# An antibody Fv against an IclR-type helix-turn-helix protein

The starting design was an antibody Fv that sat across a helix and the neighbouring loops of its target, an HTH iclR-type domain-containing protein from Desulfobacterales. All structures and binding effects described here were predicted by computation, and none was measured.

Target sequence: MDIVSTDRPKMFFRKVTPADSSEIRLNADMIRLLMVIDENKDLLQISNEVGMDTSMLNQILPKLLELKLIEPVKKKNRFLSKKFLEDLRLNLSQAIGPMAQIVIEDTVAEMELKMSEIPGRQAAELISNIAREVPEENNQIEFKKTMIEIMKKNRL

Starting design: VH: QVQLQESGPGLVKPSETLSLTCTVSGFSINHGLWSWIRQPPGKGLEWIGYILVGIAENFHSPLKSRVTISVDTSKNQFSLKLSSVTAADTAVYYCAKHSLKNPPGGPAHIVIGYWGQGTLVTVSS VL: DIQMTQSPSSLSASVGDRVTITCRASENIYNELAWYQQKQGKAPKLLLYAADSLEDGVPSRFSGSGSGTDYTLTISSLQPEDFATYFCQHYGSDSWTFGQGTKLEIK

In silico complex, binder last:
């Protein structure tokens, strides 16, 4: 199975310091990838920054993994914080008024989640589901845009 | 903005070790590809070696046995040591940062985007 | 390693002239070539990359062309500030080489 696929969750990698770097020989494609790989960049960002398509990434990334110069990073699943949920409520209130908390609670319940235990990985799904309840298109767009920025600041 | 500055002794005796330090500002040394390049007076450029900090390094083959590049991440510096110098090692020495450039419709190219001002090192008795 | 041979080694030209400098690689380098300008007493400065792509801030009188083993830097109308030494550089591997340089003197 290819490392890079549209059917997979976003994947992240970090660089790994080898025990003796002087024994490792790299080609130019490996150097280009190592210049951009960062644990905060998914494979699409990496692809765009180095100008390599999916086929080329699938040729080179396994070689870097085999050399133990990179390793996968799993983003730890954490629950959304009280601060994130308060930010969500405040921004939704600007779009739909005082019913914001009810809409959030109903959406969370429909997703079969507890308010205190909403997985961070489901933040985007939660925002998308809530946004469908914003009837005015401009307000919906602004709500999504604002929440995407808040998610980025919180590393979600 | 990225800036690089070389420092070190301008005079080195034959058979001793040439030692230079590049101080980098405006960019973390941990996230770049860094080189040393030299130019004998009135002559062309010669790449000495690169370091990809914590990952890999390579050196110009004729110099490889005499060259070490090292890093001090707390000072944001990388250094060159060239052992057993002779008069042939007299040159202006540059440190440099590589950059990726994406031409239209093509893959990224590794170029030298930033150079230090250069420092002359003379090997003389 | 790939050898880079520049010609001419030096040349003199007048303001307004069209100037051509060539760089030949010992094997196909697939347009993985940059051009640098170095003025007297200064560090080199990137002019072109990918054989024909102009670096930001470089005047449009500079252009590059070529493919395979043969590459050319052209200055379409020479200016007094173009007095310098020009270097090509190959960067397609983890060992990089420069041409020996072309010194451009303005009459």
């Amino acid at each position: 199975m290819d490392i890079v696929s549209t059917d997979r969750p976003k994947m992240f990698f970090r660089k790994v310091t080898p025990a003796d770097s002087s024994e490792i020989r790299l080609n130019a494609d490996m150097i280009r990838l190592l210049m951009v790989i960062d644990e905060n960049k998914d494979l699409l960002q990496i692809s765009n920054e180095v100008g390599m398509d999916t086929s080329m990434l699938n040729q080179i990334l396994p070689k870097l993994l085999e050399l133990k110069l990179i390793e996968p990073v799993k983003k730890k699943n954490r629950f959304l914080s009280k601060k994130f949920l308060e930010d969500l409520r405040l921004n939704l209130s600007q779009a739909i008024g005082p019913m914001a908390q009810i809409v959030i609670e109903d959406t969370v319940a429909e997703m079969e989640l507890k308010m205190s235990e909403i997985p961070g990985r489901q933040a985007a799904e939660l925002i998308s589901n809530i946004a469908r309840e914003v009837p005015e298109e401009n307000n919906q767009i602004e709500f999504k845009k604002t929440m995407i920025e808040i998610m980025k600041k919180n590393r979600l | 903005q990225v800036q690089l500055q070389e420092s070190g002794p301008g005079l080195v005796k034959p058979s001793e070790t040439l030692s230079l330090t590049c101080t980098v500002s405006g960019f973390s040394i941990n996230h770049g590809l860094w080189s040393w390049i030299r130019q004998p007076p009135g002559k062309g450029l010669e790449w000495i070696g690169y370091i990809l900090v914590g990952i890999a390094e390579n050196f110009h083959s004729p110099l490889k046995s005499r060259v070490t590049i090292s890093v001090d991440t707390s000072k944001n510096q990388f250094s060159l040591k060239l052992s057993s110098v002779t008069a042939a090692d007299t040159a202006v020495y540059y440190c440099a940062k590589h950059s990726l450039k994406n031409p239209p419709g093509g893959p990224a190219h590794i170029v030298i985007g930033y150079w230090g001002q250069g420092t002359l090192v003379t090997v003389s008795s | 390693d790939i050898q880079m041979t520049q010609s001419p080694s030096s040349l003199s030209a007048s303001v307004g002239d069209r100037v051509t400098i060539t760089c030949r690689a010992s094997e196909n380098i697939y347009n993985e070539l940059a051009w640098y300008q170095q003025k007297q007493g200064k560090a080199p400065k990137l002019l072109l990359y990918a054989a024909d792509s102009l670096e930001d801030g470089v005047p449009s009188r500079f252009s590059g062309s070529g493919s395979g083993t043969d590459y050319t830097l052209t200055i379409s109308s020479l200016q007094p500030e173009d007095f310098a030494t020009y270097f090509c550089q190959h960067y397609g591997s983890d060992s990089w080489t420069f041409g020996q340089g072309t010194k451009l003197e303005i009459k």

Numbering is sequential along each chain. Binder residues are marked heavy or light, and unmarked residues belong to the target.

The target helix presented I31, R32, L34 and M35 to a cluster formed by heavy L33, heavy Y50, heavy L52, heavy L100 and heavy I110, while light E32 made a salt bridge with R32. CDR-H2 reached the stretch from K15 to T17, and CDR-H3 hydrogen-bonded to the backbone of E49 and V50. Each round modified the best design so far, called the reference, and was judged against it.

## The loops around the central helix

Round 1 made heavy A108G in CDR-H3, where the alanine had rested against V50 and used its backbone to hydrogen-bond to R32 and V50. The variant was a better predicted binder and became the reference. Both hydrogen bonds survived, and although the methyl contact disappeared, heavy L33 now met I31, heavy L100 met V50 and heavy P107 met R32. Glycine may have let the loop settle more closely.

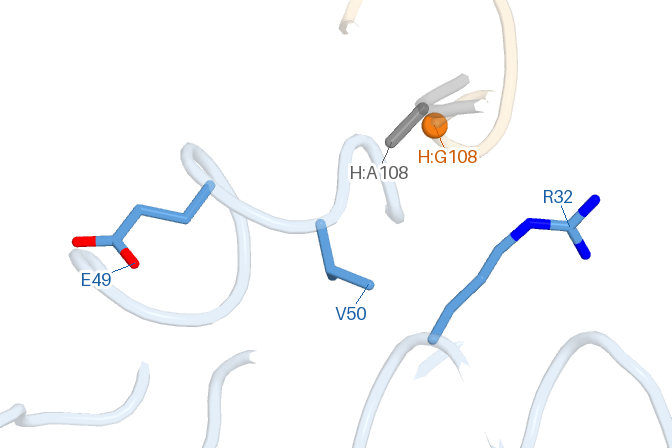
Heavy A108G is shown with the old residue in gray, the new one in orange, and target R32, E49 and V50 in blue. Only one of the repeated predictions is pictured each time, with dashes for its possible hydrogen bonds; the text counts only contacts that most of the models share.

Round 2 combined heavy I55L + heavy P107I. The isoleucine had contacted K15, V16 and L34, and the proline R32, M52 and M56. The modelled interface improved, and both substitutions were carried forward. Heavy I107 kept the proline's partners, whereas heavy L55 retained only K15. Heavy L33 left I31, and heavy N102 lost a hydrogen bond to the N48 backbone. Isoleucine may have suited the two methionines better, but the contacts did not explain the gain or assign it to either change.

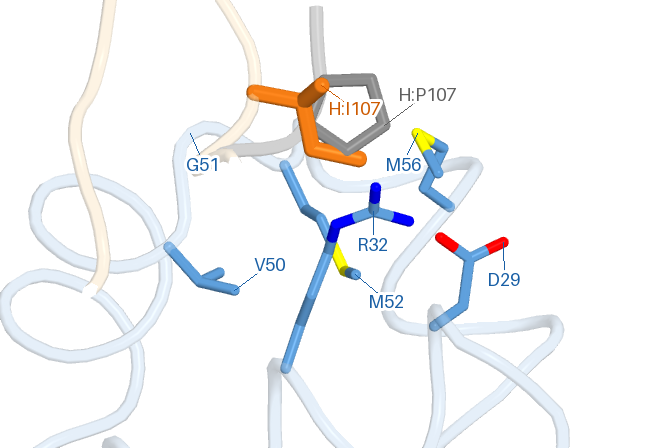
Heavy P107I is shown beside target R32, M52 and M56.

Round 3 introduced light Y91T + light S93G in CDR-L3. The tyrosine had no lasting contact with the target, and the serine only grazed A28. The pair was predicted to strengthen binding and joined the reference. Light T91 still had no steady partner and light G93 merely brushed A28 and I31, but light W96 now lay against I31 and heavy N58 against R25. The benefit was probably indirect, arising from a shift in how the Fv sat.

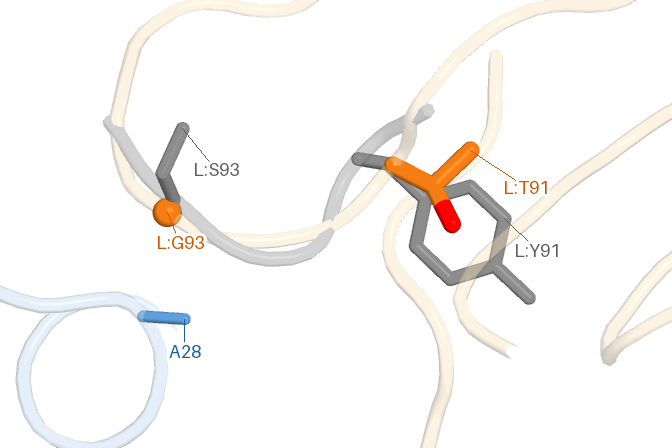
Light Y91T + light S93G are shown with target A28.

## CDR-H3 and the E49–V50 edge

Round 4 paired heavy E57W + heavy L100Y. The glutamate had been in marginal contact with I24, while the leucine lay against M35. This variant scored far below the reference and was set aside. The tryptophan reached S21 and S22, and the tyrosine contacted R32, M35, V36 and V50, with a hydrogen bond to the V50 backbone. Heavy N58 lost R25. The added contacts did not account for the result, although accommodating the large rings may have strained the fit.

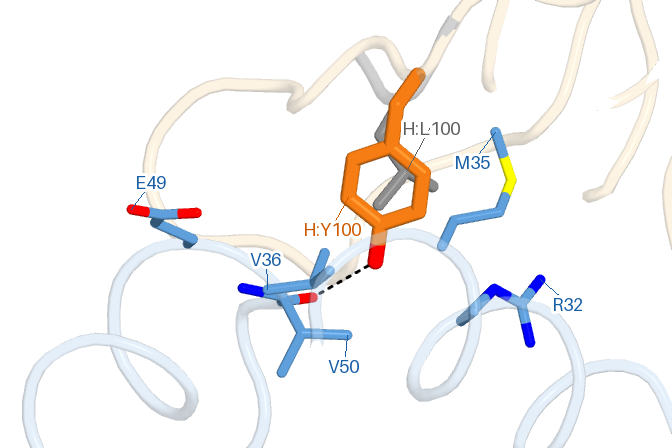
Heavy L100Y is shown among target R32, M35, V36 and V50.

In round 5, heavy N102L replaced an asparagine that hydrogen-bonded to the E49 backbone. The substitution was predicted to be about neutral and was not kept. Leucine leaned against E49 instead, suggesting that the hydrogen bond was worth little or that the new packing made up for it.

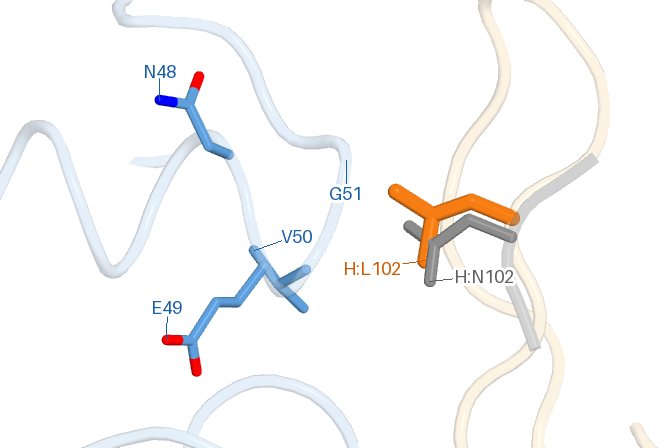
Heavy N102L is shown next to target N48, E49, V50 and G51.

## CDR-H2 and the K15–T17 stretch

Round 6 tested heavy L55H, at a leucine that by then contacted K15 and L69. The variant was a poorer predicted binder, so leucine stayed. Histidine kept both partners, added V16 and L34, and hydrogen-bonded to the V16 backbone. Removing water from a polar ring in this partly hydrophobic site may have cost more than those interactions returned.

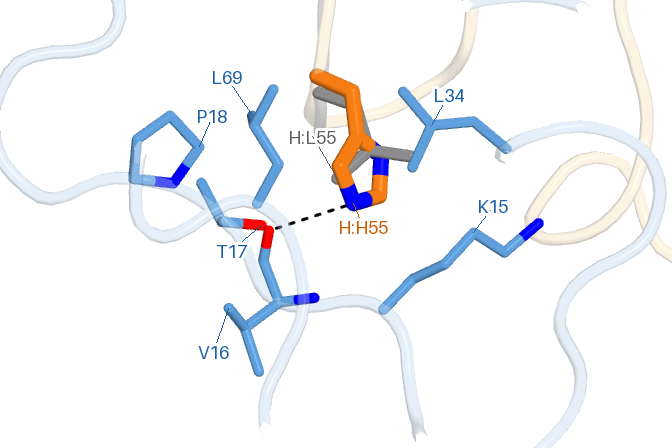
Heavy L55H is shown with target K15, V16, L34 and L69.

Round 7 made heavy Y50F + heavy G54R. The tyrosine had rested on I31, and the glycine backbone had hydrogen-bonded to T17. The modelled interface deteriorated, and neither change was retained. Phenylalanine scarcely reached I31, and arginine touched T17 without the hydrogen bond. Heavy L55 gained L34, but light W96 lost I31 and heavy N58 lost R25. Looser packing around I31, the missing backbone bond, or both could have been responsible.

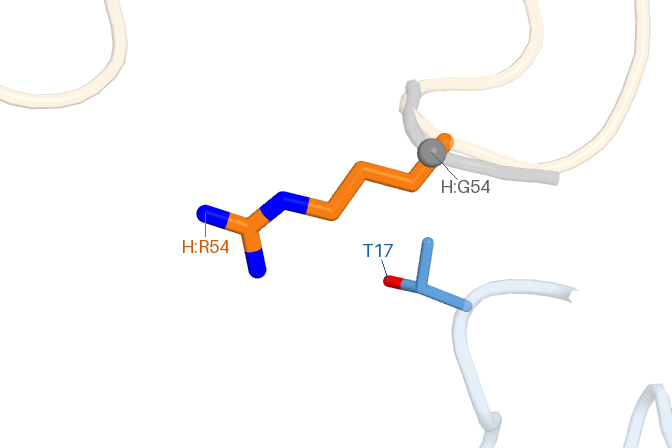
Heavy G54R is shown beside target T17.

## CDR-H1 and the methionine surfaces

Round 8 brought together heavy L33Y + light D94T, replacing a leucine that contacted M35 and an aspartate that formed a salt bridge with R25. The pair was predicted to be strongly deleterious and was dropped. The variant could not be placed reliably on the target, so its contacts were unknown. Crowding at M35 and removal of the charge pair were both plausible causes.

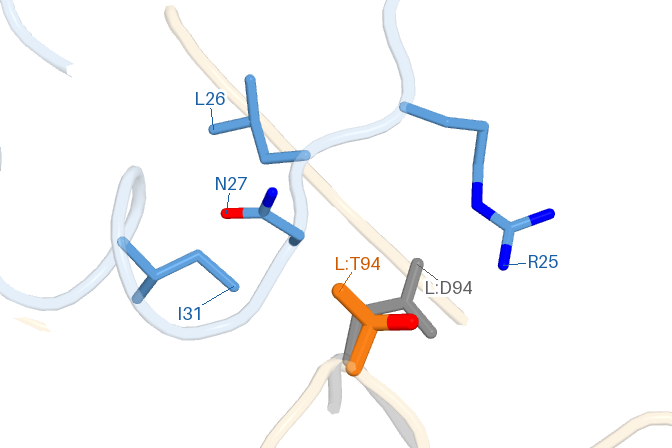
Light D94T is shown near target R25, L26, N27 and I31, with the variant laid onto the reference's pose.

In round 9, heavy H31G removed a histidine that only skimmed M35. Predicted binding was essentially unchanged, and the reference stood. Glycine made faint contact with K15 and M35, so the histidine ring had probably contributed little.

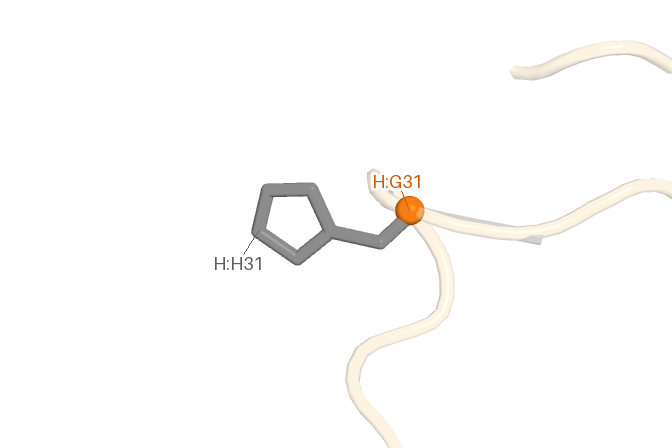
Heavy H31G is shown with no target residue close enough to be drawn.

Round 10 tested heavy L33F + heavy P107's replacement, changed as heavy I107Q. The leucine had lain against M35, and the isoleucine against R32, M52 and M56. The variant was a much poorer predicted binder and was discarded. Both positions kept their partners, with phenylalanine adding I31 and glutamine a hydrogen bond to D29, while heavy N58 lost R25. A polar amide may have suited the methionines poorly. An aromatic ring at heavy position 33 had also accompanied a large decline in round 8, though neither round isolated its effect.

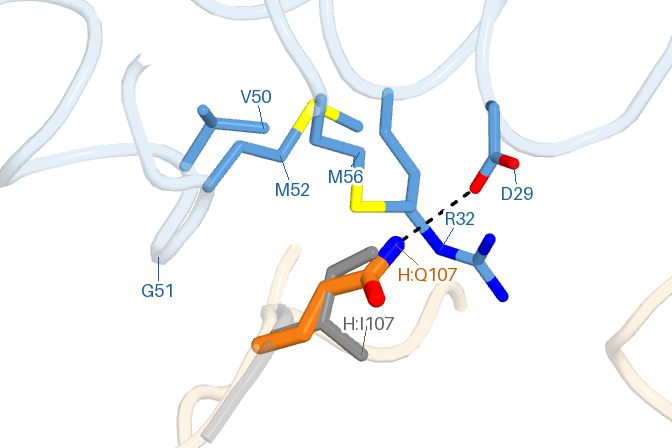
Heavy I107Q is shown with target D29, R32, M52 and M56.

## Backbone contacts at V50 and T17

Round 11 combined heavy N58Q + heavy G108W. The asparagine had contacted R25, and the glycine backbone had bonded to R32 and V50. The variant scored far below the reference and was not adopted. No dependable binding geometry emerged. Since glycine had outperformed even alanine here, tryptophan probably did not fit, although the glutamine may have contributed.

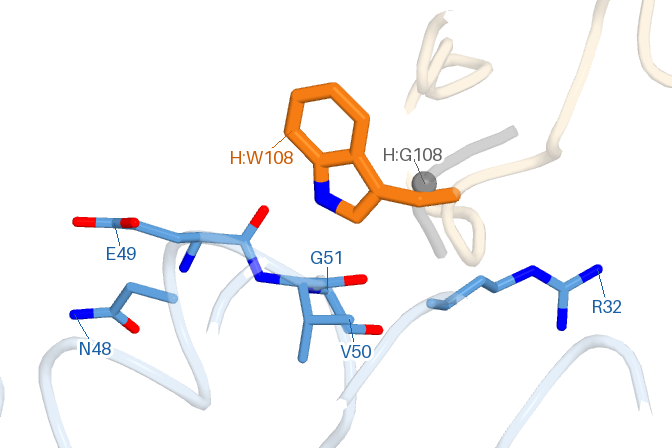
Heavy G108W is shown near target R32, E49, V50 and G51.

Round 12 made heavy L55G + light G93S, removing the leucine that met K15 and L69 and restoring serine where glycine had brushed A28 and I31. The pair was predicted to weaken binding and was left behind. Serine made the same faint contacts, while heavy G55 only grazed V16 and P18, and heavy G54 lost its hydrogen bond to T17. The leucine may have steadied the neighbouring backbone as well as supplying packing.

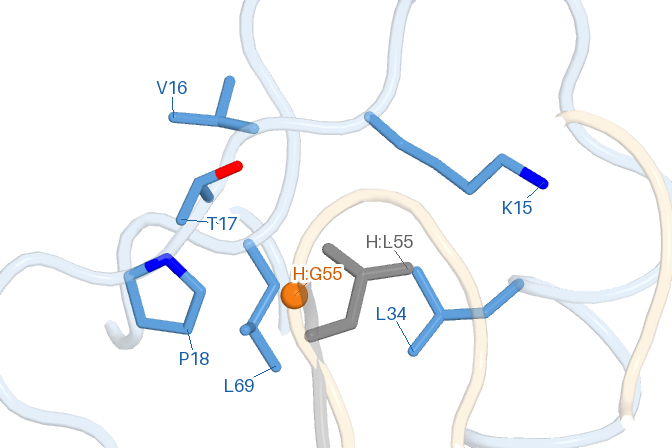
Heavy L55G is shown with target K15, V16, T17, P18 and L69.

## The I31 patch and the rim

Round 13 introduced heavy Y50E + heavy S99Q. The tyrosine had covered I31, whereas the serine hardly reached M35. The modelled interface deteriorated sharply, and the reference was retained. The variant's position on the target was too uncertain to assign contacts. Exchanging an aromatic ring for a carboxylate beside hydrophobic I31 was a likely penalty, but its effect could not be separated from the glutamine's.

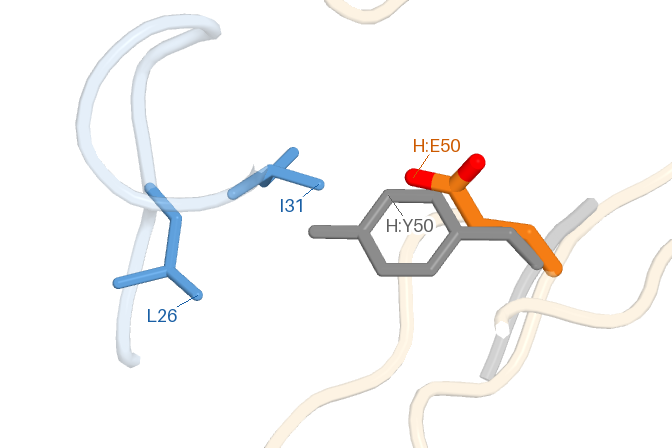
Heavy Y50E is shown beside target L26 and I31.

Round 14 tested heavy S99N + light G93N, at residues in glancing contact with M35 and with A28 and I31, respectively. The variant scored about level with the reference and did not replace it. Both asparagines remained peripheral, while heavy N58 lost R25 and heavy I110 lost R32. These rim positions apparently had room for a modest polar side chain.

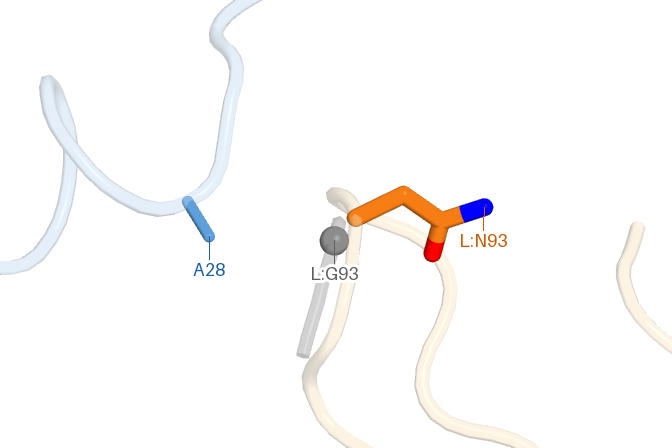
Light G93N is shown near target A28.

Round 15 paired heavy L55G + heavy G106T. The leucine had contacted K15 and L69, and the glycine had just reached G51. The result was a poorer predicted binder, which was not kept. Threonine stayed in slight contact with G51, and heavy G55 only skimmed S21. The heavy N30 backbone gained a hydrogen bond to K15, but heavy G54 again lost its bond to T17. The parallel with round 12 suggested that the leucine helped hold this loop in place.

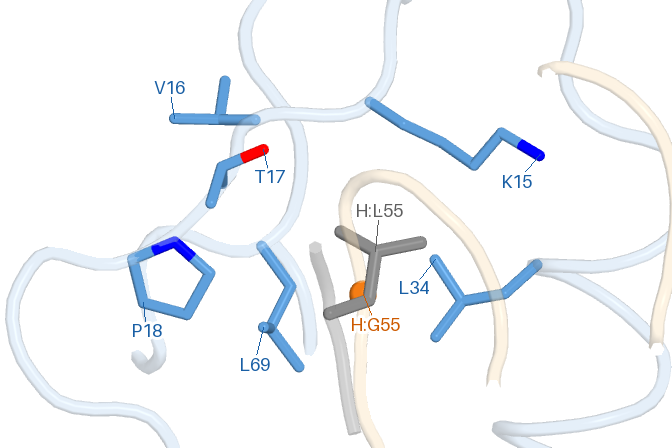
Heavy L55G is shown among target K15, T17, L34 and L69.

## The interface as a whole

The best design was the reference established in round 3, carrying heavy I55L + heavy P107I + heavy A108G + light Y91T + light S93G. It was a far better predicted binder than the starting Fv, and its interface was modelled with confidence.

Final design: VH: QVQLQESGPGLVKPSETLSLTCTVSGFSINHGLWSWIRQPPGKGLEWIGYILVGLAENFHSPLKSRVTISVDTSKNQFSLKLSSVTAADTAVYYCAKHSLKNPPGGIGHIVIGYWGQGTLVTVSS VL: DIQMTQSPSSLSASVGDRVTITCRASENIYNELAWYQQKQGKAPKLLLYAADSLEDGVPSRFSGSGSGTDYTLTISSLQPEDFATYFCQHTGGDSWTFGQGTKLEIK

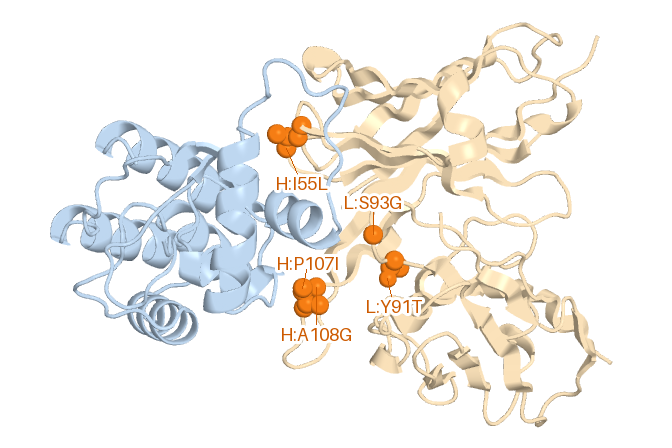
The final complex is shown with the target in pale blue, the binder in pale orange, and side chains that differ from the start as orange spheres.

The predictions favored a close hydrophobic fit over the central helix: aromatic heavy Y50 and light W96 at I31, heavy L52 at L34, and aliphatic heavy L33, heavy L100 and heavy I110 at M35. On the flanks they favored aliphatic side chains at heavy 55, beside K15 and L69, and at heavy 107, beside M52 and M56. Glycine at heavy 108, the only gain traced to a single substitution, bonded through its backbone to R32 and V50, as heavy G54 did to T17. Acidic light E32 and light D94 complemented R32 and R25.

Heavy positions 31, 99 and 102 and light position 93 tolerated some variation. The predictions argued against histidine or glycine at heavy 55 and, on the evidence of paired substitutions, against large rings at heavy 33, 100 or 108, charge at heavy 50 or 54, and an amide at heavy 107. Extra contacts often accompanied poorer predicted binding, so the modelled target appeared to favor side chains whose size and polarity matched each patch.